User: How does a nanobody hold a mostly helical patch where exposed hydrophobic side chains sit among charged ones? The target is thymidylate kinase from Myxococcales.

Target sequence: MNPGRLIVFEGLDGSGKSTQLARLAVRLRERGERVVETREPTQGPHGRRIRQLAAEGRRAPPAQELALFVADRREHVASVIEPALRDRCWILCDRYFLSTAAYQGARGLAAEQILAESEAEFPLPALALLFDLAPARCLERVHARGGVETAFERLDRLERVAEIFARLERPYLMRIDADASEAEVERRVAAALSERFGEGP

Starting nanobody: QVKLQESGGGLVQPGGSLRLSCASSVPVSSFVMMGWYRQAPGKQRELVAGIVFGTRLYYADSVKGRFTISRDDAKNTVFLQMNSLTTEDTAVYYCNAVRAVGGITGRYWGQGTQVTVSS

Structure prediction before any mutation:
Amino acid sequence: MNPGRLIVFEGLDGSGKSTQLARLAVRLRERGERVVETREPTQGPHGRRIRQLAAEGRRAPPAQELALFVADRREHVASVIEPALRDRCWILCDRYFLSTAAYQGARGLAAEQILAESEAEFPLPALALLFDLAPARCLERVHARGGVETAFERLDRLERVAEIFARLERPYLMRIDADASEAEVERRVAAALSERFGEGP
Amino acid sequence: QVKLQESGGGLVQPGGSLRLSCASSVPVSSFVMMGWYRQAPGKQRELVAGIVFGTRLYYADSVKGRFTISRDDAKNTVFLQMNSLTTEDTAVYYCNAVRAVGGITGRYWGQGTQVTVSS
């Protein structure tokens, strides 16, 4: 029996991370593994506030936004992640504190400090998969939400986030070249799991 | 290497028309975003018109109804038709394109073409 494992899926929207999470969940369940699929922000009170603001095209000030993500993660860890780890589940999480570091760092906060504080408070991932895809390709894949922002301005913001992701280095972080078919990216994810855990897909 | 070459600028009277062309050394279908910017003396460069994600069109409020952006994939060219020109349209016009290849976003600019609207 494998120990409980937290695997986080990171990257820009449109990078294919959610598709790969779903594919891995299916594969692990076919092998008889217990799998919990989850995401941040959650459906808890702080996560709903984050999602509500995003849907309205609004953003809280950077420090307040950071506090919302951290509070949402605190609830998420206590109610979902930690129990699932104790139950020896695989936990596949769409976004975790690397997202917070990159997105809030792009708003001018200190990304490395956010990471250090997060690592001190929250469970470390057994593996963090960062899906690398050009920001312009990511933007092309996603649909614009309501708002007045042009695609060119949206690209500028995504490039700042991607630059921060590109600078992050951690022992649990592996990068996946996502500029390929879903099937090829899936093979790359399987290779990353094998390298990290010494197991076949 | 992506190269963009603008043409079609010049001197025109108020109320007149010009058509700008931006020839590309690569298929224009390979760009995720294409656009025309302009920079008037002493002002910041501003986006005037764009083609985004193949077919979605953008126009700045100052040019809506007067300017039309289009592309011709067979000629690898993007056009800006400018009608009902005013002296406020005087600027250097730049073609811009965005391409995503091998995980990298590339931004490319032409050298610019001068448009002067005066009587």

Expert: It has to cover the greasy groups while leaving the charges water or a partner. Every structure here is computed, and every effect on binding comes from a model's assessment of the interface, not from measurement. Numbering is sequential along each chain.

Nanobody M33, Y37, L47 and V52 start out around target F152, with F53 against target L139 and E140. In CDR3, V98 meets target L155, and R107 forms salt bridges with target D156 and E159. Mutations are always in the nanobody, and each mutant is compared with the parent, the best design so far.

User: What do V101H and I104T do in CDR3? V101 has no lasting target contact, and I104 only grazes target A134.

Expert: The mutant ranks higher and becomes the parent. H101 still has no steady partner and T104 still grazes A134, so contacts don't explain the gain. Polar side chains may simply suit these loop positions.

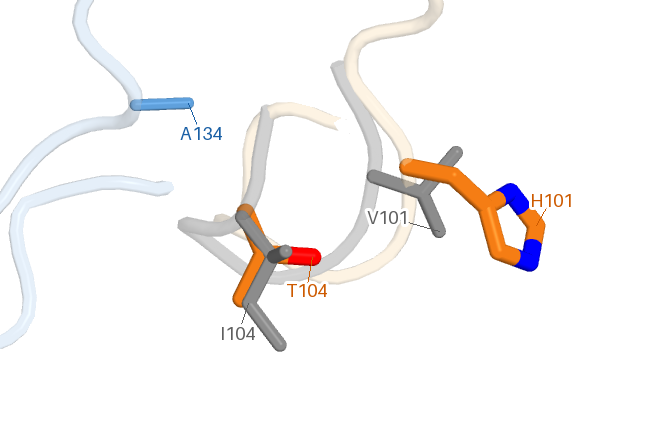
I104T and V101H near target A134, with old side chains gray, new ones orange and target residues blue. Each close-up shows one of several predicted models, with close polar atoms joined by dashes; some don't hold up in repeat predictions, and the text doesn't count them.

User: What about G50E and F53I in CDR2, with G102S in CDR3? G50 brushes target F152, F53 lies against target L139, E140 and H143, and G102 skims target D179.

Expert: Predicted affinity falls sharply, and no reliable pose emerges. A carboxylate beside F152 could be costly to bury, and isoleucine lacks the ring's broad face, but the effects can't be separated.

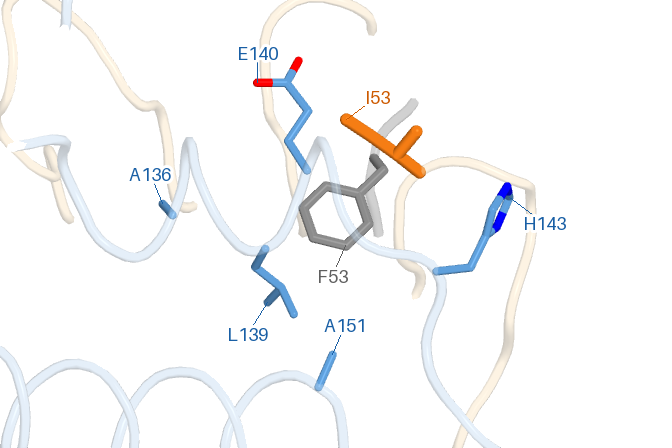
F53I with target A136, L139, E140, H143 and A151.

User: And A100M, G102F and R107S, all in CDR3? A100 touches target R137, G102 is near target D179, and R107 pairs with the two target acids.

Expert: They are expected to hurt badly, leaving the placement uncertain. Serine cannot replace those salt bridges, and the two larger residues may crowd the loop.

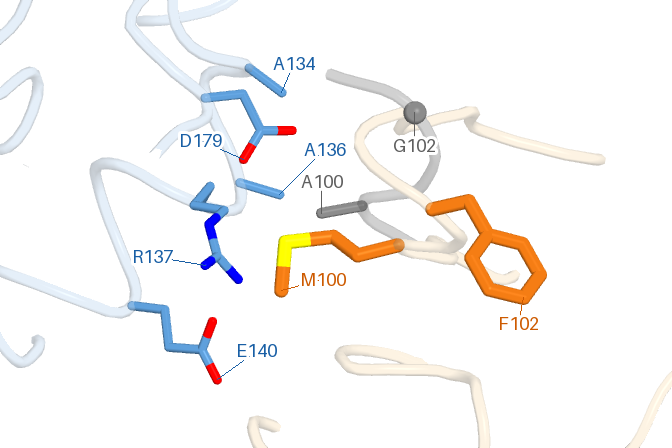
A100M and G102F with target A134, A136, R137, E140 and D179.

User: Suppose we combine G35N, V52W and R107W. G35 in CDR1 grazes target F152, V52 contacts target A151 and F152, and R107 holds the salt bridges.

Expert: This ranks far lower, with no dependable pose. The charge facing D156 and E159 is gone again, though added bulk around F152 could matter as much.

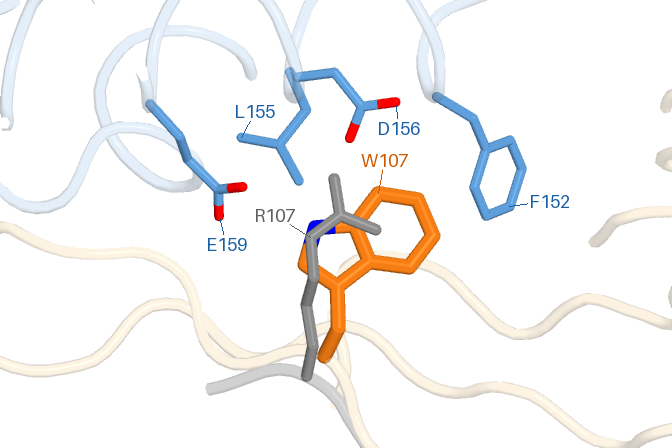
R107W laid onto the parent's pose, with target F152, L155, D156 and E159.

User: How about V98W and A100I? V98 rests on target L155, and A100 on target R137.

Expert: The pair is predicted to impair binding, and the model cannot settle on an arrangement. Enlarging both residues together may disturb how CDR3 lies against the helices.

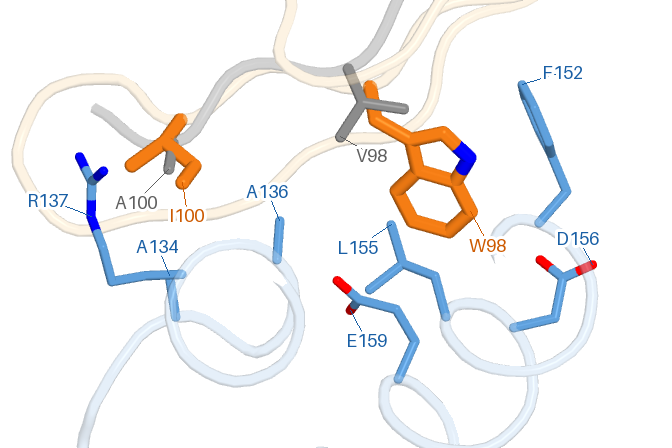
V98W and A100I with target A134, A136, R137, F152, L155, D156 and E159.

User: What happens with F53E and G103L? F53 covers target L139, E140 and H143, while G103 makes a backbone-to-backbone hydrogen bond with target A134.

Expert: Predicted affinity drops steeply, without a trustworthy pose. Glutamate would bring like charge toward E140, and leucine may not allow the backbone shape that glycine adopts.

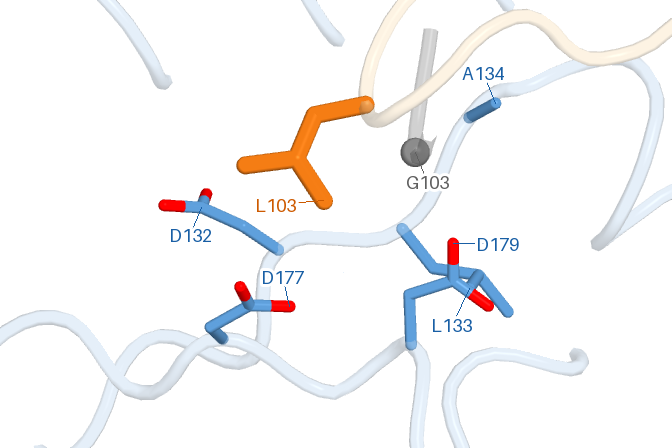
G103L with target D132, L133, A134, D177 and D179.

User: And A100W with T105F? A100 meets target R137. T105, also in CDR3, touches target A136 and hydrogen-bonds to its backbone.

Expert: The ranking is about level, so the parent stays, but the nanobody sits differently. W100 now contacts target A126, R196 and F197, and F105 contacts target L124, A126, P171, Y172 and R196. The rings seem to find another hydrophobic patch, so this is no evidence that they fit the original site.

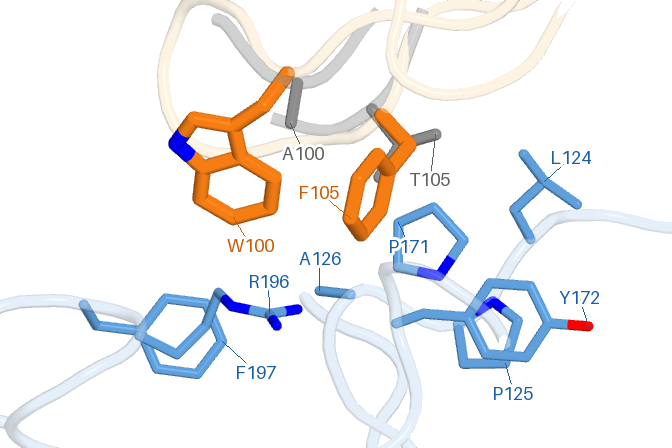
T105F and A100W, with the old binder laid onto the new pose, beside target L124, P125, A126, P171, Y172, R196 and F197.

User: What of G50E with T105V? G50 lightly touches target F152, and T105 has that bond to target A136.

Expert: The mutant ranks much lower and has no convincing pose. Valine keeps threonine's shape without its hydroxyl, but G50E, now in two heavy losses, could be responsible instead.

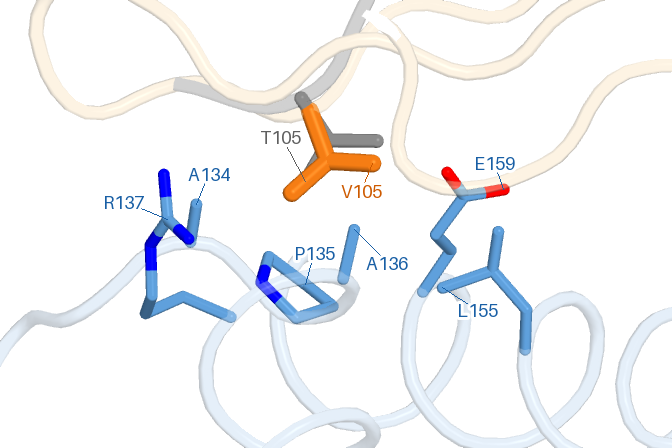
T105V laid onto the parent's pose, with target A134, P135, A136, R137, L155 and E159.

User: Consider F53H and T105W, changing the ring on target L139, E140 and H143 and the threonine on target A136.

Expert: These are expected to hurt severely, and the docking becomes uncertain. Histidine may cover L139 less well, while tryptophan puts a large ring where a small polar group sat.

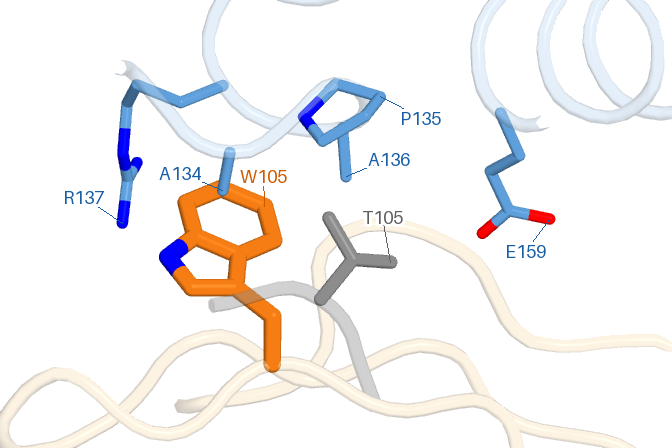
T105W laid onto the parent's pose, with target A134, P135, A136, R137 and E159.

User: How do N96Y and G102R fare in CDR3? N96 just reaches target F152, and G102 just reaches target D179.

Expert: Predicted affinity falls. Aromatic stacking and a new salt bridge look possible on paper, but there is no firm pose to support either. Room or loop flexibility may be lacking.

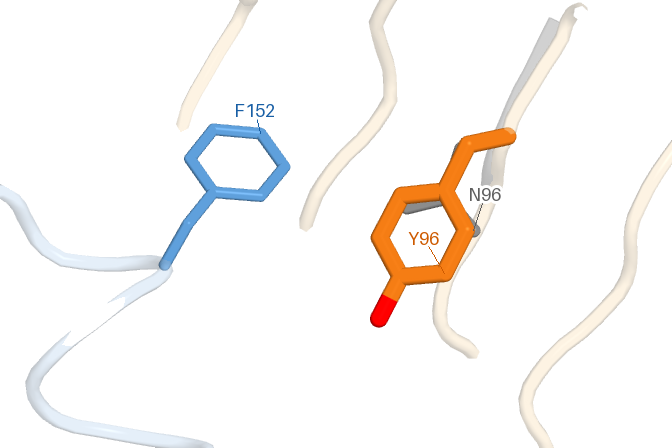
N96Y with target F152.

User: What about M33L, G50L and T105L? M33 in CDR1 lies on target A151 and F152, G50 skims F152, and T105 bonds to target A136.

Expert: The combination is predicted to impair binding greatly, with no clear placement. Position 50 may lack room for a sizeable side chain, and the hydroxyl at 105 is lost too. No single leucine can be blamed.

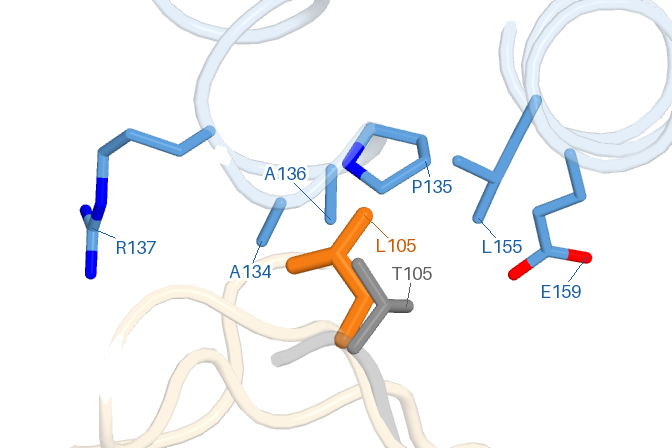
T105L laid onto the parent's pose, with target A134, P135, A136, R137, L155 and E159.

User: And M34R with T104S? M34 in CDR1 has slight contact with target F152, as T104 does with target A134.

Expert: This ranks lower. R34 has no steady target contact, and S104 still grazes A134. Nanobody F53 gains target A151 and Y58 gains target E149, while V52 loses A151. Position 34 usually faces the nanobody's core, so a charge there might distort the surface.

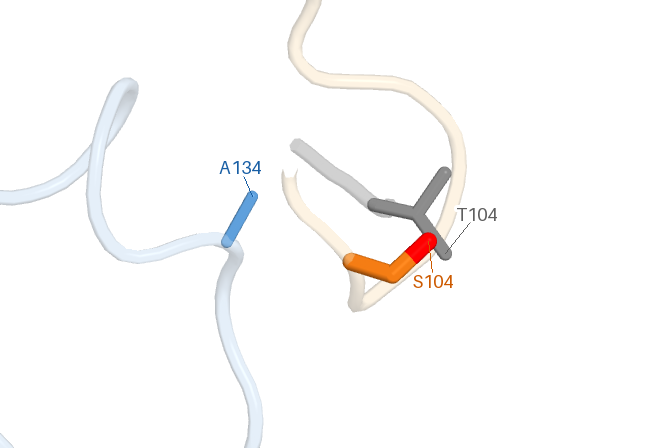
T104S with target A134.

User: What do G35R and T104A do? The old residues brush target F152 and A134, respectively.

Expert: Predicted affinity falls a long way, and no pose is credible. A long, charged arginine probably fits poorly in the hydrophobic cluster around F152, although T104A may contribute.

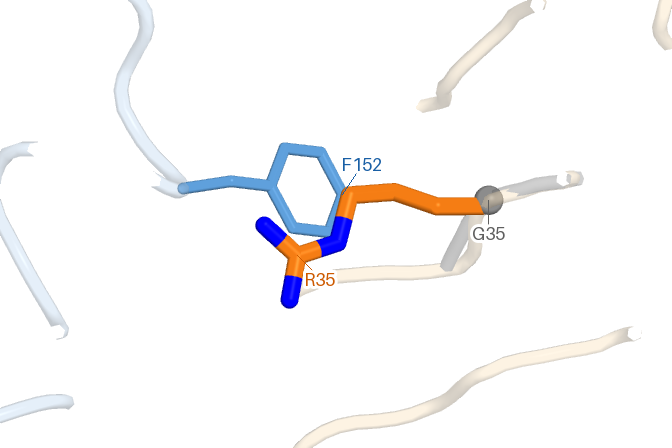
G35R laid onto the parent's pose, with target F152.

User: How about M34F and V98F? M34 grazes target F152, and V98 sits against target L155.

Expert: Predicted binding is essentially unchanged, and the parent is kept. F34 still grazes F152, while F98 reaches both F152 and L155. Nanobody V32 gains target A136, and V52 and R56 gain target V148, but T105 loses its contact and hydrogen bond with A136. The gains and losses may cancel.

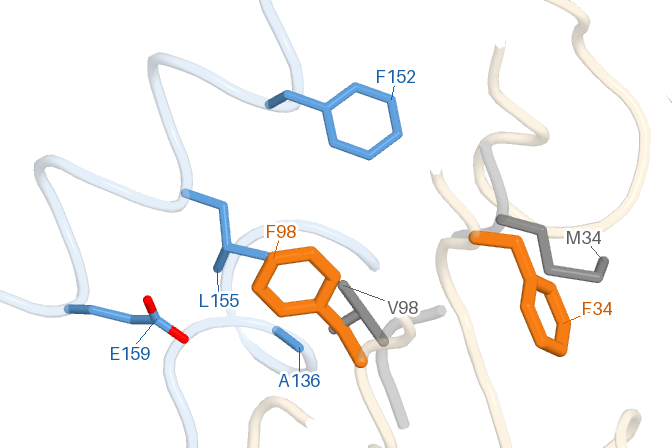
V98F and M34F with target A136, F152, L155 and E159.

User: What about V32F in CDR1, with V52S and L57F in CDR2? V32 lightly touches target A136, R137 and E140, V52 lies on target A151 and F152, and L57 has no steady partner.

Expert: Together they are predicted to improve binding, giving a new parent. F32 settles against A136, L139 and E140, S52 only grazes A151 and F152, and F57 has no steady contact. Nanobody A100 and H101 now touch E140, H101 with a hydrogen bond. Meanwhile F53 leaves L139 and E140, and T105 loses its bond to A136.

F32 appears to take over the surface F53 covered, plausibly because a ring reaches farther than valine, though no mutant tests it alone.

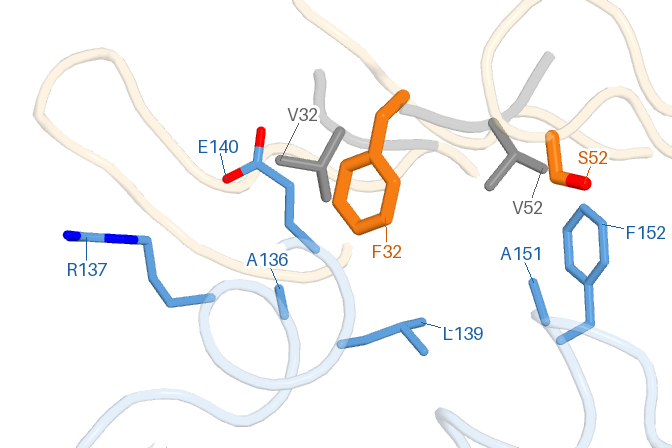
V32F and V52S with target A136, R137, L139, E140, A151 and F152.

User: And M33I with A100Y? M33 now contacts target A151, F152 and L155, and A100 contacts target E140.

Expert: The mutant ranks far lower and lacks a reliable pose. Isoleucine's branch near the backbone may fit poorly, or tyrosine may be too large beside E140.

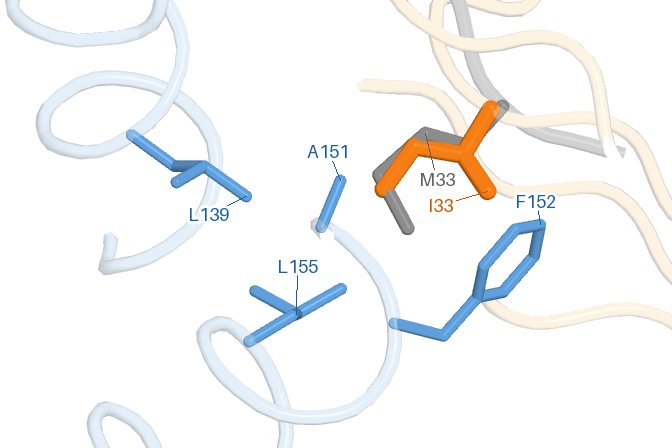
M33I with target L139, A151, F152 and L155.

User: What happens with M33L and M34V? M33 touches those same three target residues, and M34 skims target F152.

Expert: They are expected to help, and this becomes the parent. L33 keeps A151 and F152 but not L155, V34 still skims F152, and nanobody H101 loses its contact and bond with target E140. Contacts don't account for the gain, though less flexible side chains might steady CDR1. The earlier loss involving M33L may therefore have come from its companion mutations.

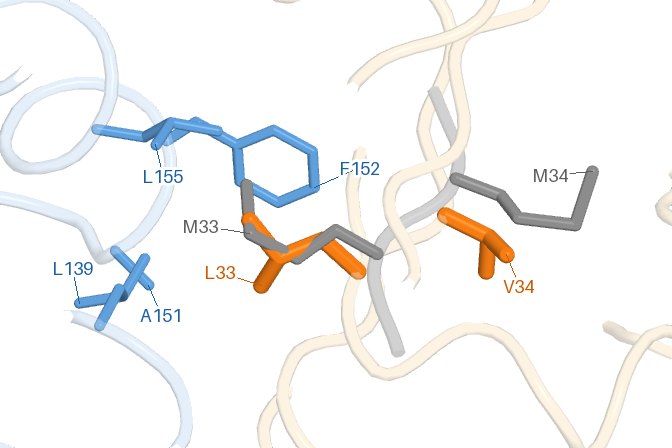
M33L and M34V with target L139, A151, F152 and L155.

User: How about A100W and H101Q? A100 rests against target R137 and E140, and H101 grazes R137.

Expert: Predicted affinity falls sharply, and the placement is unresolved. Tryptophan probably overfills the space by R137 and E140, consistent with its earlier appearance in a different pose, but H101Q is not ruled out.

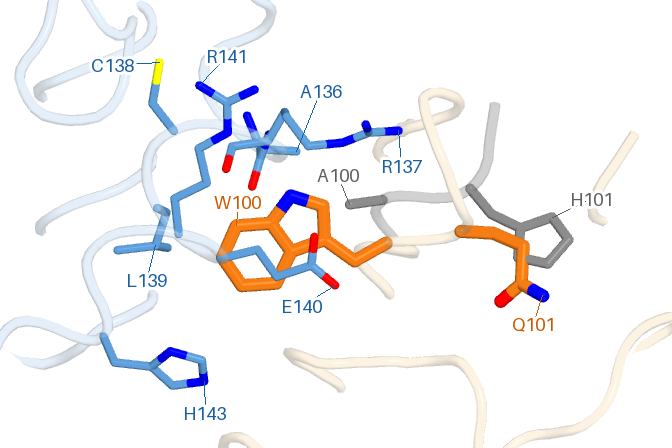
A100W and H101Q laid onto the parent's pose, with target A136, R137, C138, L139, E140, R141 and H143.

User: Which design is best overall?

Expert: The one carrying V32F, M33L, M34V, V52S, L57F, V101H and I104T. It ranks far above the start, with a moderately confident predicted interface.

Its sequence: QVKLQESGGGLVQPGGSLRLSCASSVPVSSFFLVGWYRQAPGKQRELVAGISFGTRFYYADSVKGRFTISRDDAKNTVFLQMNSLTTEDTAVYYCNAVRAHGGTTGRYWGQGTQVTVSS

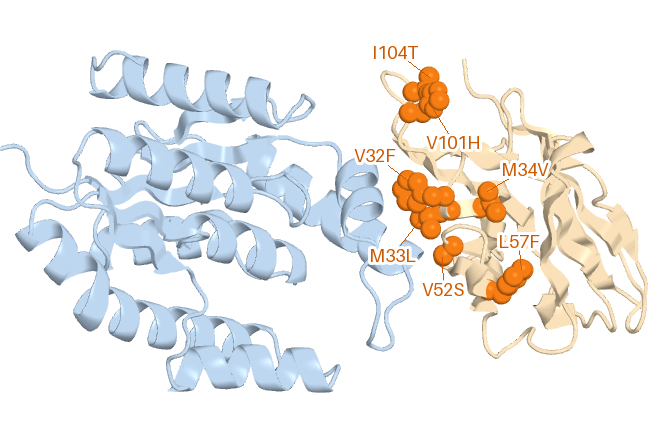
The whole final complex, target pale blue and binder pale orange, with side chains that differ from the start as orange spheres.

User: So what does this target want from a binder?

Expert: The predictions favor hydrophobic cover for target F152, supplied by nanobody L33, Y37 and L47, and for target L155, supplied by V98. They favor an aromatic at nanobody position 32 across target A136, L139 and E140, with F53 on target H143 and Y58 on target T150. Position 100 seems best kept small beside target R137 and E140, and R107 provides the positive charge for target D156 and E159.

They disfavor bulk or charge at nanobody G35 and G50, arginine at 34, and replacing F53, R107 or the CDR3 glycines 102 and 103. Swapping T105 for a hydrophobic residue never ranks higher, although its hydrogen bond appears dispensable. Because every mutant combines changes, these are inferences from patterns, and whether any of these designs really binds is unknown.